The starting design is a 75-residue helical minibinder against an mRNA interferase from Ignavibacteria. Every structure and binding outcome here is a prediction, with no experimental affinity measurement behind it.

Target: MSSSKIYPKQCEIWKINLDPTLGSEMKKTRPVIIISNSIVNKSSLRIVVPLTGYKPDDDQWDWKIKITPDNINGLTKDSVVDALNIRSVSLDRFQQKLGVISVDKLLEIQNAVTMIIEEI

Starting design: SQLDELERLFDEAVARAETPAGRISADFLRKSLAQARETGDDERALAFMRRQVELQGPYLSREVFERAMAIIDER

Predicted structure:
């Protein structure tokens, strides 16, 4: 009953299970960065951006943010956030904390989200 | 033009930034300006840039912030 007492926080990177109830397909996991703040994180939801493998052509998009492995983020390869993949996820999907990003990297991601949603 | 002045200011701010947050914010403003120019409407682009400069205010040096607002308010 208390095994669900994780508290994923802003800037943390977690492996999450993205599989819905589609048959027996349940092993798809992806690293995500939590960007939602401490106020809204009191709920059972988190706003996240998924990570994928970095490709050089990602650099042409101003809302894609490269994340290079470092001593605190737990990543093993160059990765990229695409702000267009922002989503809300349940705490039930969270499996394993990988590490954290810096507040400077969070600012880059916040700016990428702002860029794609701000009225012009 | 005011937009050309802002572009030069933000290019300078990126090059001379003394903190990571300052550089990240100036770079965001430079990219936001490029996006705003695509509207082809200078008044709308300046109004948009005012909102972006205000959003980034906590991260910009006072000098960069004040110069940006002065350029935007040239009228």
């Amino acid at each position: 009953m208390s095994s669900s007492k994780i508290y994923p926080k802003q800037c943390e990177i977690w492996k999450i299970n993205l599989d819905p109830t589609l048959g027996s397909e349940m092993k798809k996991t992806r690293p995500v960065i939590i960007i939602s703040n401490s106020i809204v994180n009191k709920s059972s939801l988190r706003i996240v951006v998924p990570l994928t493998g970095y490709k050089p052509d990602d650099d042409q998009w101003d809302w894609k943010i490269k994340i290079t492995p470092d001593n605190i983020n737990g990543l093993t390869k160059d990765s990229v956030v695409d702000a267009l993949n922002i989503r809300s996820v349940s705490l039930d999907r969270f499996q394993q904390k990988l590490g954290v990003i810096s507040v400077d990297k969070l600012l880059e991601i916040q700016n990428a989200v702002t860029m794609i949603i701000e009225e012009i | 033009s005011q937009l050309d002045e802002l572009e030069r200011l933000f290019d300078e701010a990126v090059a001379r930034a003394e903190t990571p947050a300052g550089r990240i914010s100036a770079d965001f403003l430079r990219k936001s300006l490029a996006q705003a120019r695509e509207t082809g409407d200078d008044e709308r682009a300046l109004a948009f840039m005012r909102r972006q400069v205000e959003l980034q205010g906590p991260y910009l040096s006072r000098e960069v912030f004040e110069r940006a607002m002065a350029i935007i308010d040239e009228r």

The binder lays its second and third helices against the target's C-terminal helix and acidic tail. From binder helix 2, P20 rests on target D104, I24 on D104, L107 and E108, and F28 on N111, T114 and M115. Further along, K31 meets the target's loop residue D62, and Q35 meets the terminal I120.

From binder helix 3, R44 touches target I120 and F48 lies across E118, E119 and I120. Binder R51 forms a salt bridge with E118 and a hydrogen bond to the E119 backbone, Q56 hydrogen-bonds to N111, and Y59 leans on L107. This design is the first reference, meaning the best so far, on which each new design is built.

## Design 1: position 31

K to L at position 31 seems to diminish predicted affinity greatly. The lysine lies against target D62, whereas the leucine variant cannot be placed reliably on the target. Removing a positive charge beside an aspartate is a plausible cause. The reference stands.

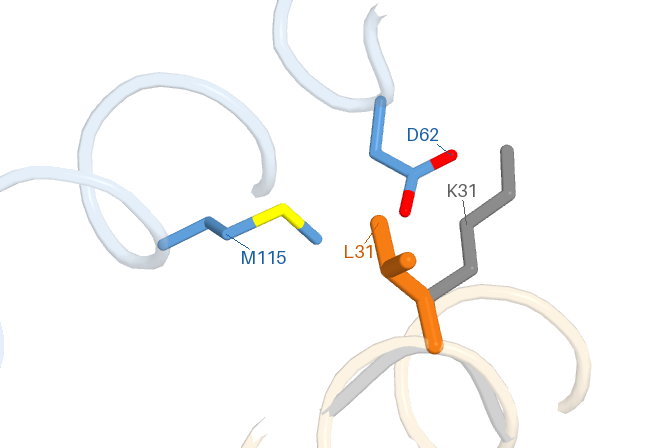
K to L at position 31, overlaid on the reference pose, with the old side chain gray, the new one orange and target D62 and M115 blue. Here and below, any dashes link polar atoms that lie close in one sampled model; the text counts only contacts that most of the models share.

## Design 2: positions 21, 51 and 52

A to R at position 21, R to E at position 51 and Q to H at position 52 are predicted to make a far looser binder than the reference. No dependable pose emerges. Binder A21 and Q52 only graze the target, so suspicion falls on position 51, where a salt-bridge partner of target E118 becomes a like charge. The three effects cannot be separated, however.

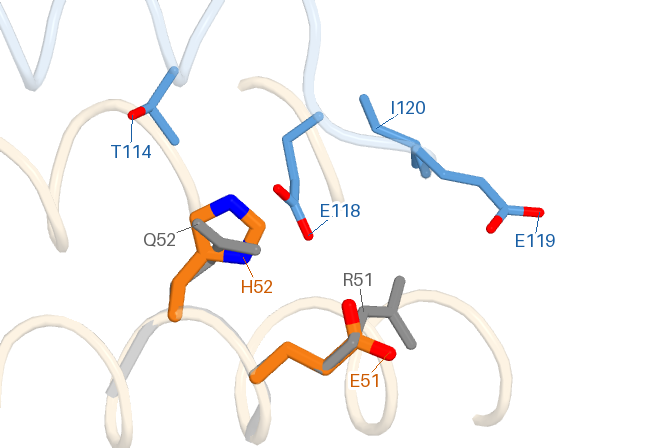
R to E at position 51 and Q to H at position 52, overlaid on the reference pose near target T114, E118, E119 and I120.

## Design 3: positions 21, 25 and 52

When A to F at position 21, S to W at position 25 and Q to R at position 52 enter the reference, modelled binding is severely weakened. Binder A21 and S25 are small residues that skim target L107, so aromatic rings may not fit there. With no trustworthy pose and three simultaneous substitutions, crowding remains a guess.

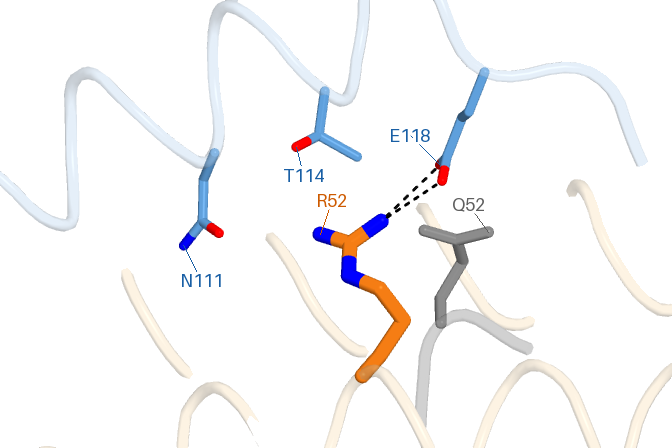
Q to R at position 52, with target N111, T114 and E118.

## Design 4: position 24

Following I to R at position 24, the computed complex is far less stable and has no well-defined arrangement. Arginine might seem a good partner for target D104 and E108, but the isoleucine also covers hydrophobic L107. A long, charged side chain probably cannot reproduce that fit.

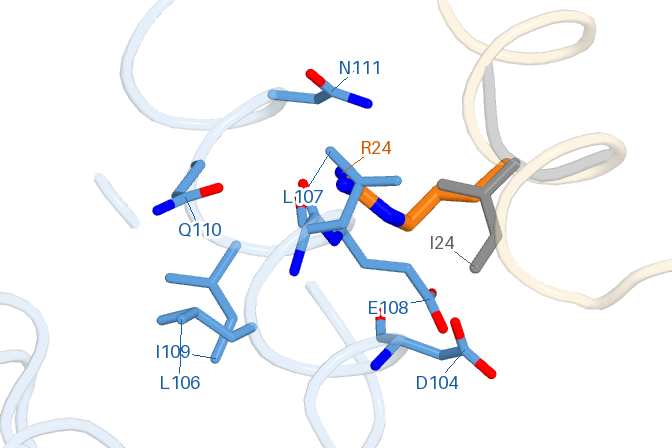
I to R at position 24, overlaid on the reference pose beside target residues including D104, L107, E108 and N111.

## Design 5: position 48

F to E at position 48 is predicted to weaken binding drastically. The phenylalanine offers a broad surface to target E118, E119 and I120, and the variant finds no convincing placement. Glutamate removes that surface and probably repels the acidic tail. The starting design remains the reference.

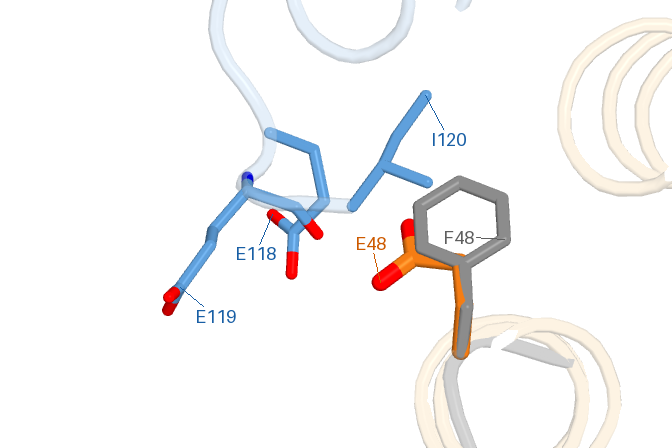
F to E at position 48, overlaid on the reference pose against target E118, E119 and I120.

## Design 6: position 35

With Q to H at position 35, predicted binding improves. The glutamine rests on target I120, while the histidine hydrogen-bonds to target D62. An imidazole ring can donate a hydrogen bond to a carboxylate, and this link to the loop likely explains the gain. This design becomes the reference.

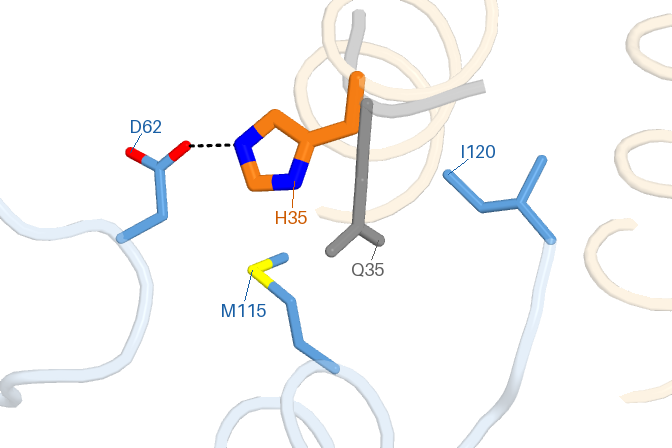
Q to H at position 35, with target D62, M115 and I120.

## Design 7: position 31

K to F at position 31 appears to cut computed affinity sharply. The phenylalanine still touches target D62 and also reaches M115, but binder H35 loses its hydrogen bond to D62. As with leucine, a nonpolar replacement seems ill suited to this acidic neighbour, even with added packing.

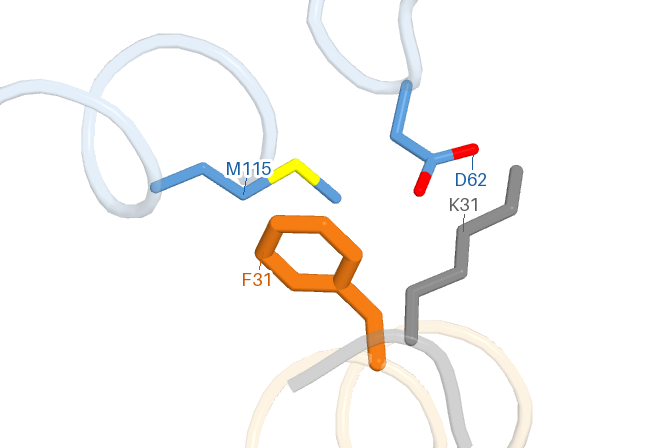
K to F at position 31, with target D62 and M115.

## Design 8: position 36

A to V at position 36 is expected to make the binder looser than the reference. The alanine only brushes target I120, while valine packs against it. Such a hydrophobic contact would ordinarily look helpful, so the contacts do not explain the loss. Alanine stays.

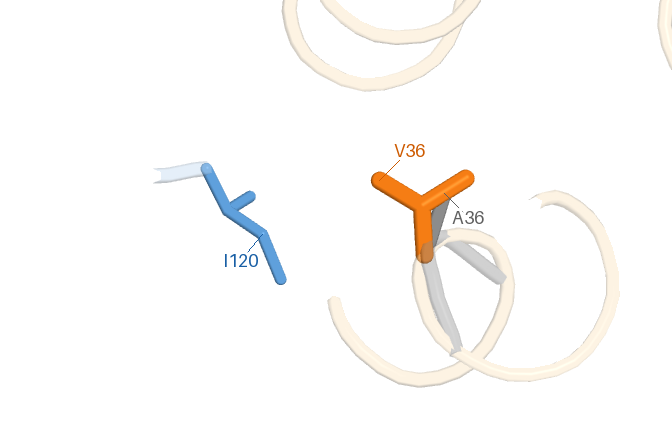
A to V at position 36, with target I120.

## Design 9: positions 5, 48 and 55

When E to R at position 5, F to Y at position 48 and L to R at position 55 are introduced, modelled binding is improved. Binder L55 hardly reaches target T114, but R55 forms a salt bridge with E118. Binder Y48 covers E118, E119 and I120, where F48 in the reference covers only E119 and I120. Position 5, on helix 1, has no lasting target contact either way. The salt bridge is an appealing explanation, though no substitution is tested alone.

All three are carried forward. In this new reference, binder Q52 hydrogen-bonds to target E118, H35 also touches M115, and R44 forms a salt bridge with E119 and a hydrogen bond to the I120 backbone.

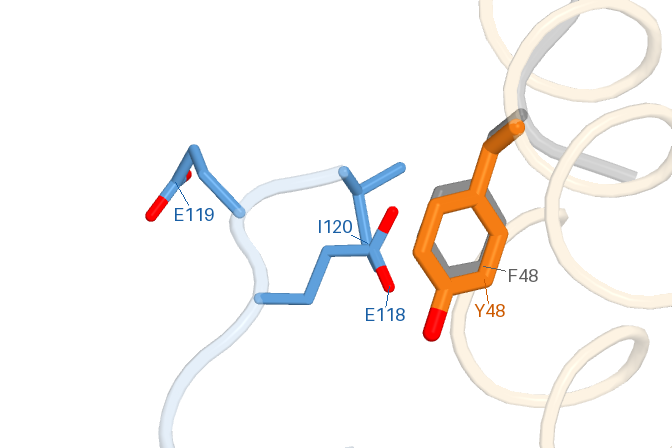
F to Y at position 48, with target E118, E119 and I120.

## Design 10: positions 20, 55 and 56

Following P to R at position 20, R to E at position 55 and Q to A at position 56, the predicted complex is much less stable, with no reliable pose. Glutamate replaces a salt-bridge partner of target E118, alanine cannot keep the hydrogen bond to target N111, and the proline resting on target D104 is gone. Any of these could contribute.

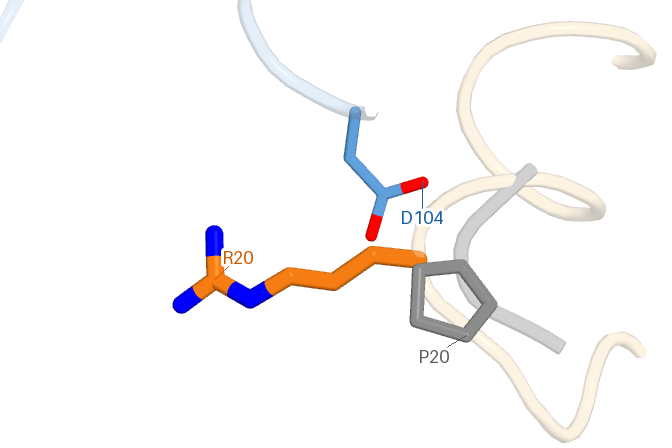
P to R at position 20, overlaid on the reference pose beside target D104.

## Design 11: positions 35, 44 and 56

H to R at position 35, R to L at position 44 and Q to N at position 56 are predicted to weaken binding. Binder R35 hydrogen-bonds to the backbone of target M115 instead of to D62. L44 keeps the packing on target I120 but loses arginine's polar links to the tail, and the shorter N56 scarcely reaches target N111. The combined loss of polar contacts is the likely cost.

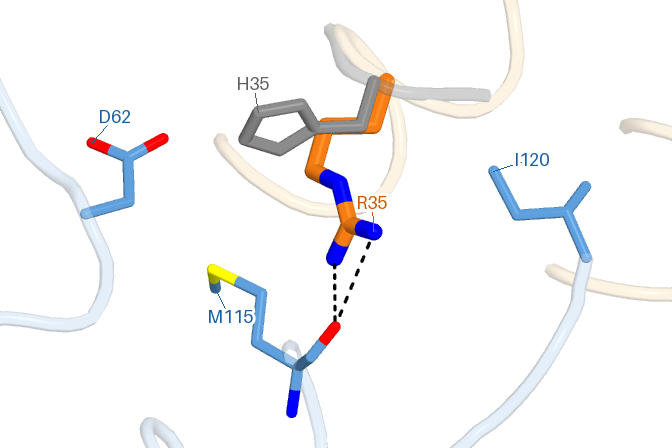
H to R at position 35, with target D62, M115 and I120.

## Design 12: positions 49, 52 and 72

With M to I at position 49, Q to H at position 52 and I to L at position 72, computed binding holds about steady. Positions 49 and 72 make no persistent target contact. Histidine gives up the Q52 hydrogen bond to target E118, which suggests that bond is dispensable. The reference is kept.

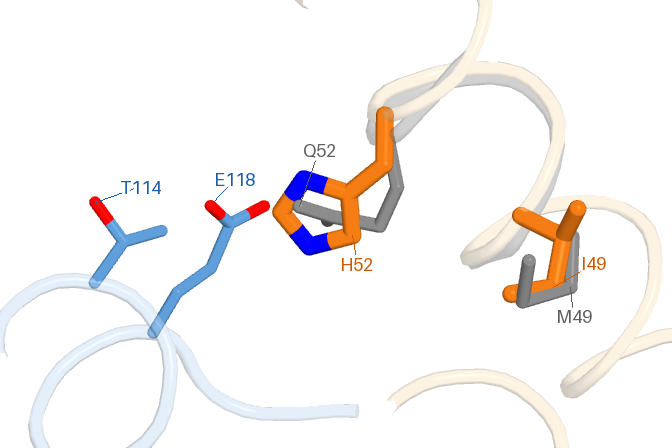
Q to H at position 52 and M to I at position 49, with target T114 and E118.

## Design 13: positions 49, 52 and 54

M to I at position 49, Q to H at position 52 and E to L at position 54 seem to leave predicted affinity essentially intact. Binder H52 now lies against target E118 without the hydrogen bond, and positions 49 and 54 remain off the interface. The salt bridge from binder R44 to target E119 also disappears, at no evident net cost. The reference is unchanged.

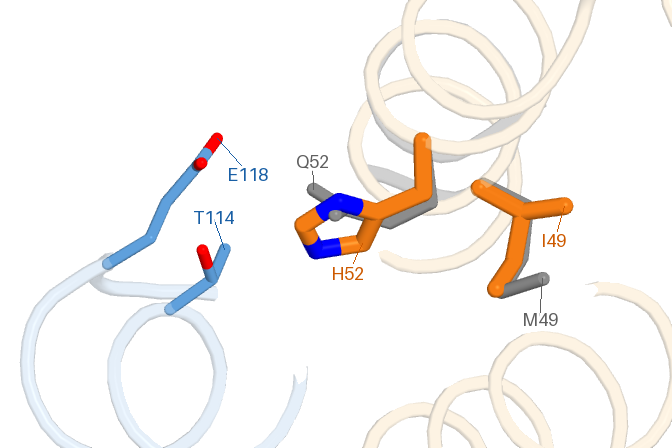
Q to H at position 52 and M to I at position 49, shown with target T114 and E118.

## Design 14: position 24

I to V at position 24 likely makes the modelled binder looser than the reference. Valine, one carbon smaller, keeps target L107 and E108 but no longer reaches D104. The site seems to need isoleucine's reach as well as its hydrophobicity.

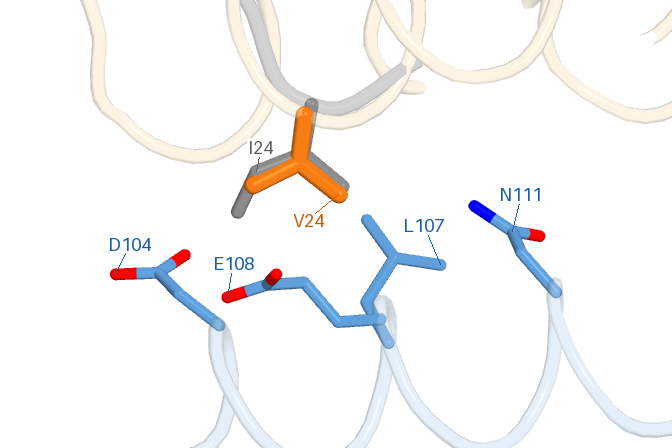
I to V at position 24, with target D104, L107, E108 and N111.

## Design 15: positions 24, 31 and 52

When I to L at position 24, K to L at position 31 and Q to N at position 52 enter the reference, predicted binding is greatly weakened. Binder L24 keeps target D104 and E108 but loses L107, L31 meets D62 without a charge, and N52 drops the hydrogen bond to E118. Leucine at 31 is very damaging alone in design 1, making it a strong suspect, though the others may contribute.

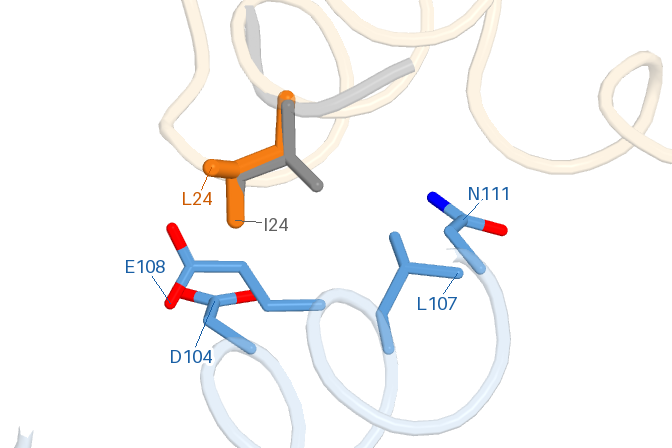
I to L at position 24, with target D104, L107, E108 and N111.

## Design 16: position 32

Following S to R at position 32, the computed complex is less stable. The arginine settles on target M115, which serine only skims, and binder F28 gains contact with T114. However, binder H35 loses M115, Y48 loses E118, and R44 loses its salt bridge with E119. The larger side chain may shift the interface at a net cost.

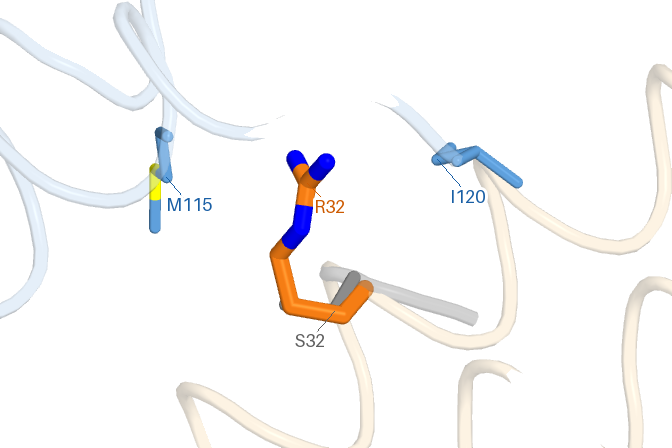
S to R at position 32, with target M115 and I120.

## The final design and the target's preferences

The best design is design 9, predicted to bind far better than the start. It carries E to R at position 5, Q to H at position 35, F to Y at position 48 and L to R at position 55.

Final design: SQLDRLERLFDEAVARAETPAGRISADFLRKSLAHARETGDDERALAYMRRQVERQGPYLSREVFERAMAIIDER

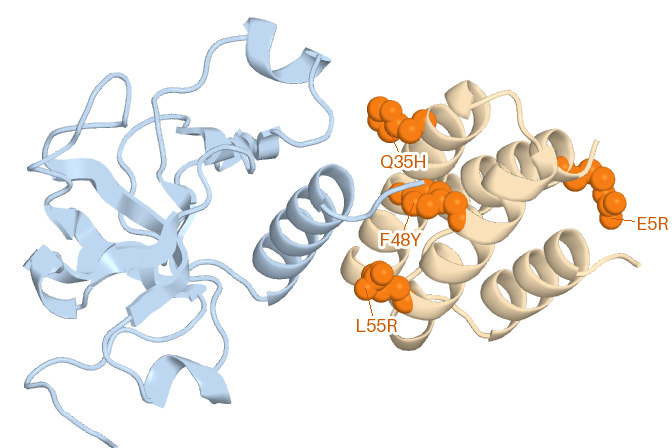
The whole final complex, with the target pale blue, the binder pale orange and the side chains that differ from the start as orange spheres.

Along the target's C-terminal helix, the predictions favor isoleucine at binder position 24 over valine or arginine, and probably a full-length glutamine at 56 to reach target N111. Binder P20, F28 and Y59 add packing, though none is varied alone. Beside target D62, the preference is for lysine at 31 and a hydrogen-bonding histidine at 35. At the acidic tail, the best model has an aromatic ring at 48 with arginines at 44, 51 and 55, while position 52 tolerates histidine.

The predictions argue against acidic residues facing that tail, nonpolar replacements at 31, and larger side chains at 32 and 36, and perhaps at 21 and 25. They favor matched charge and close fit over simply adding contact.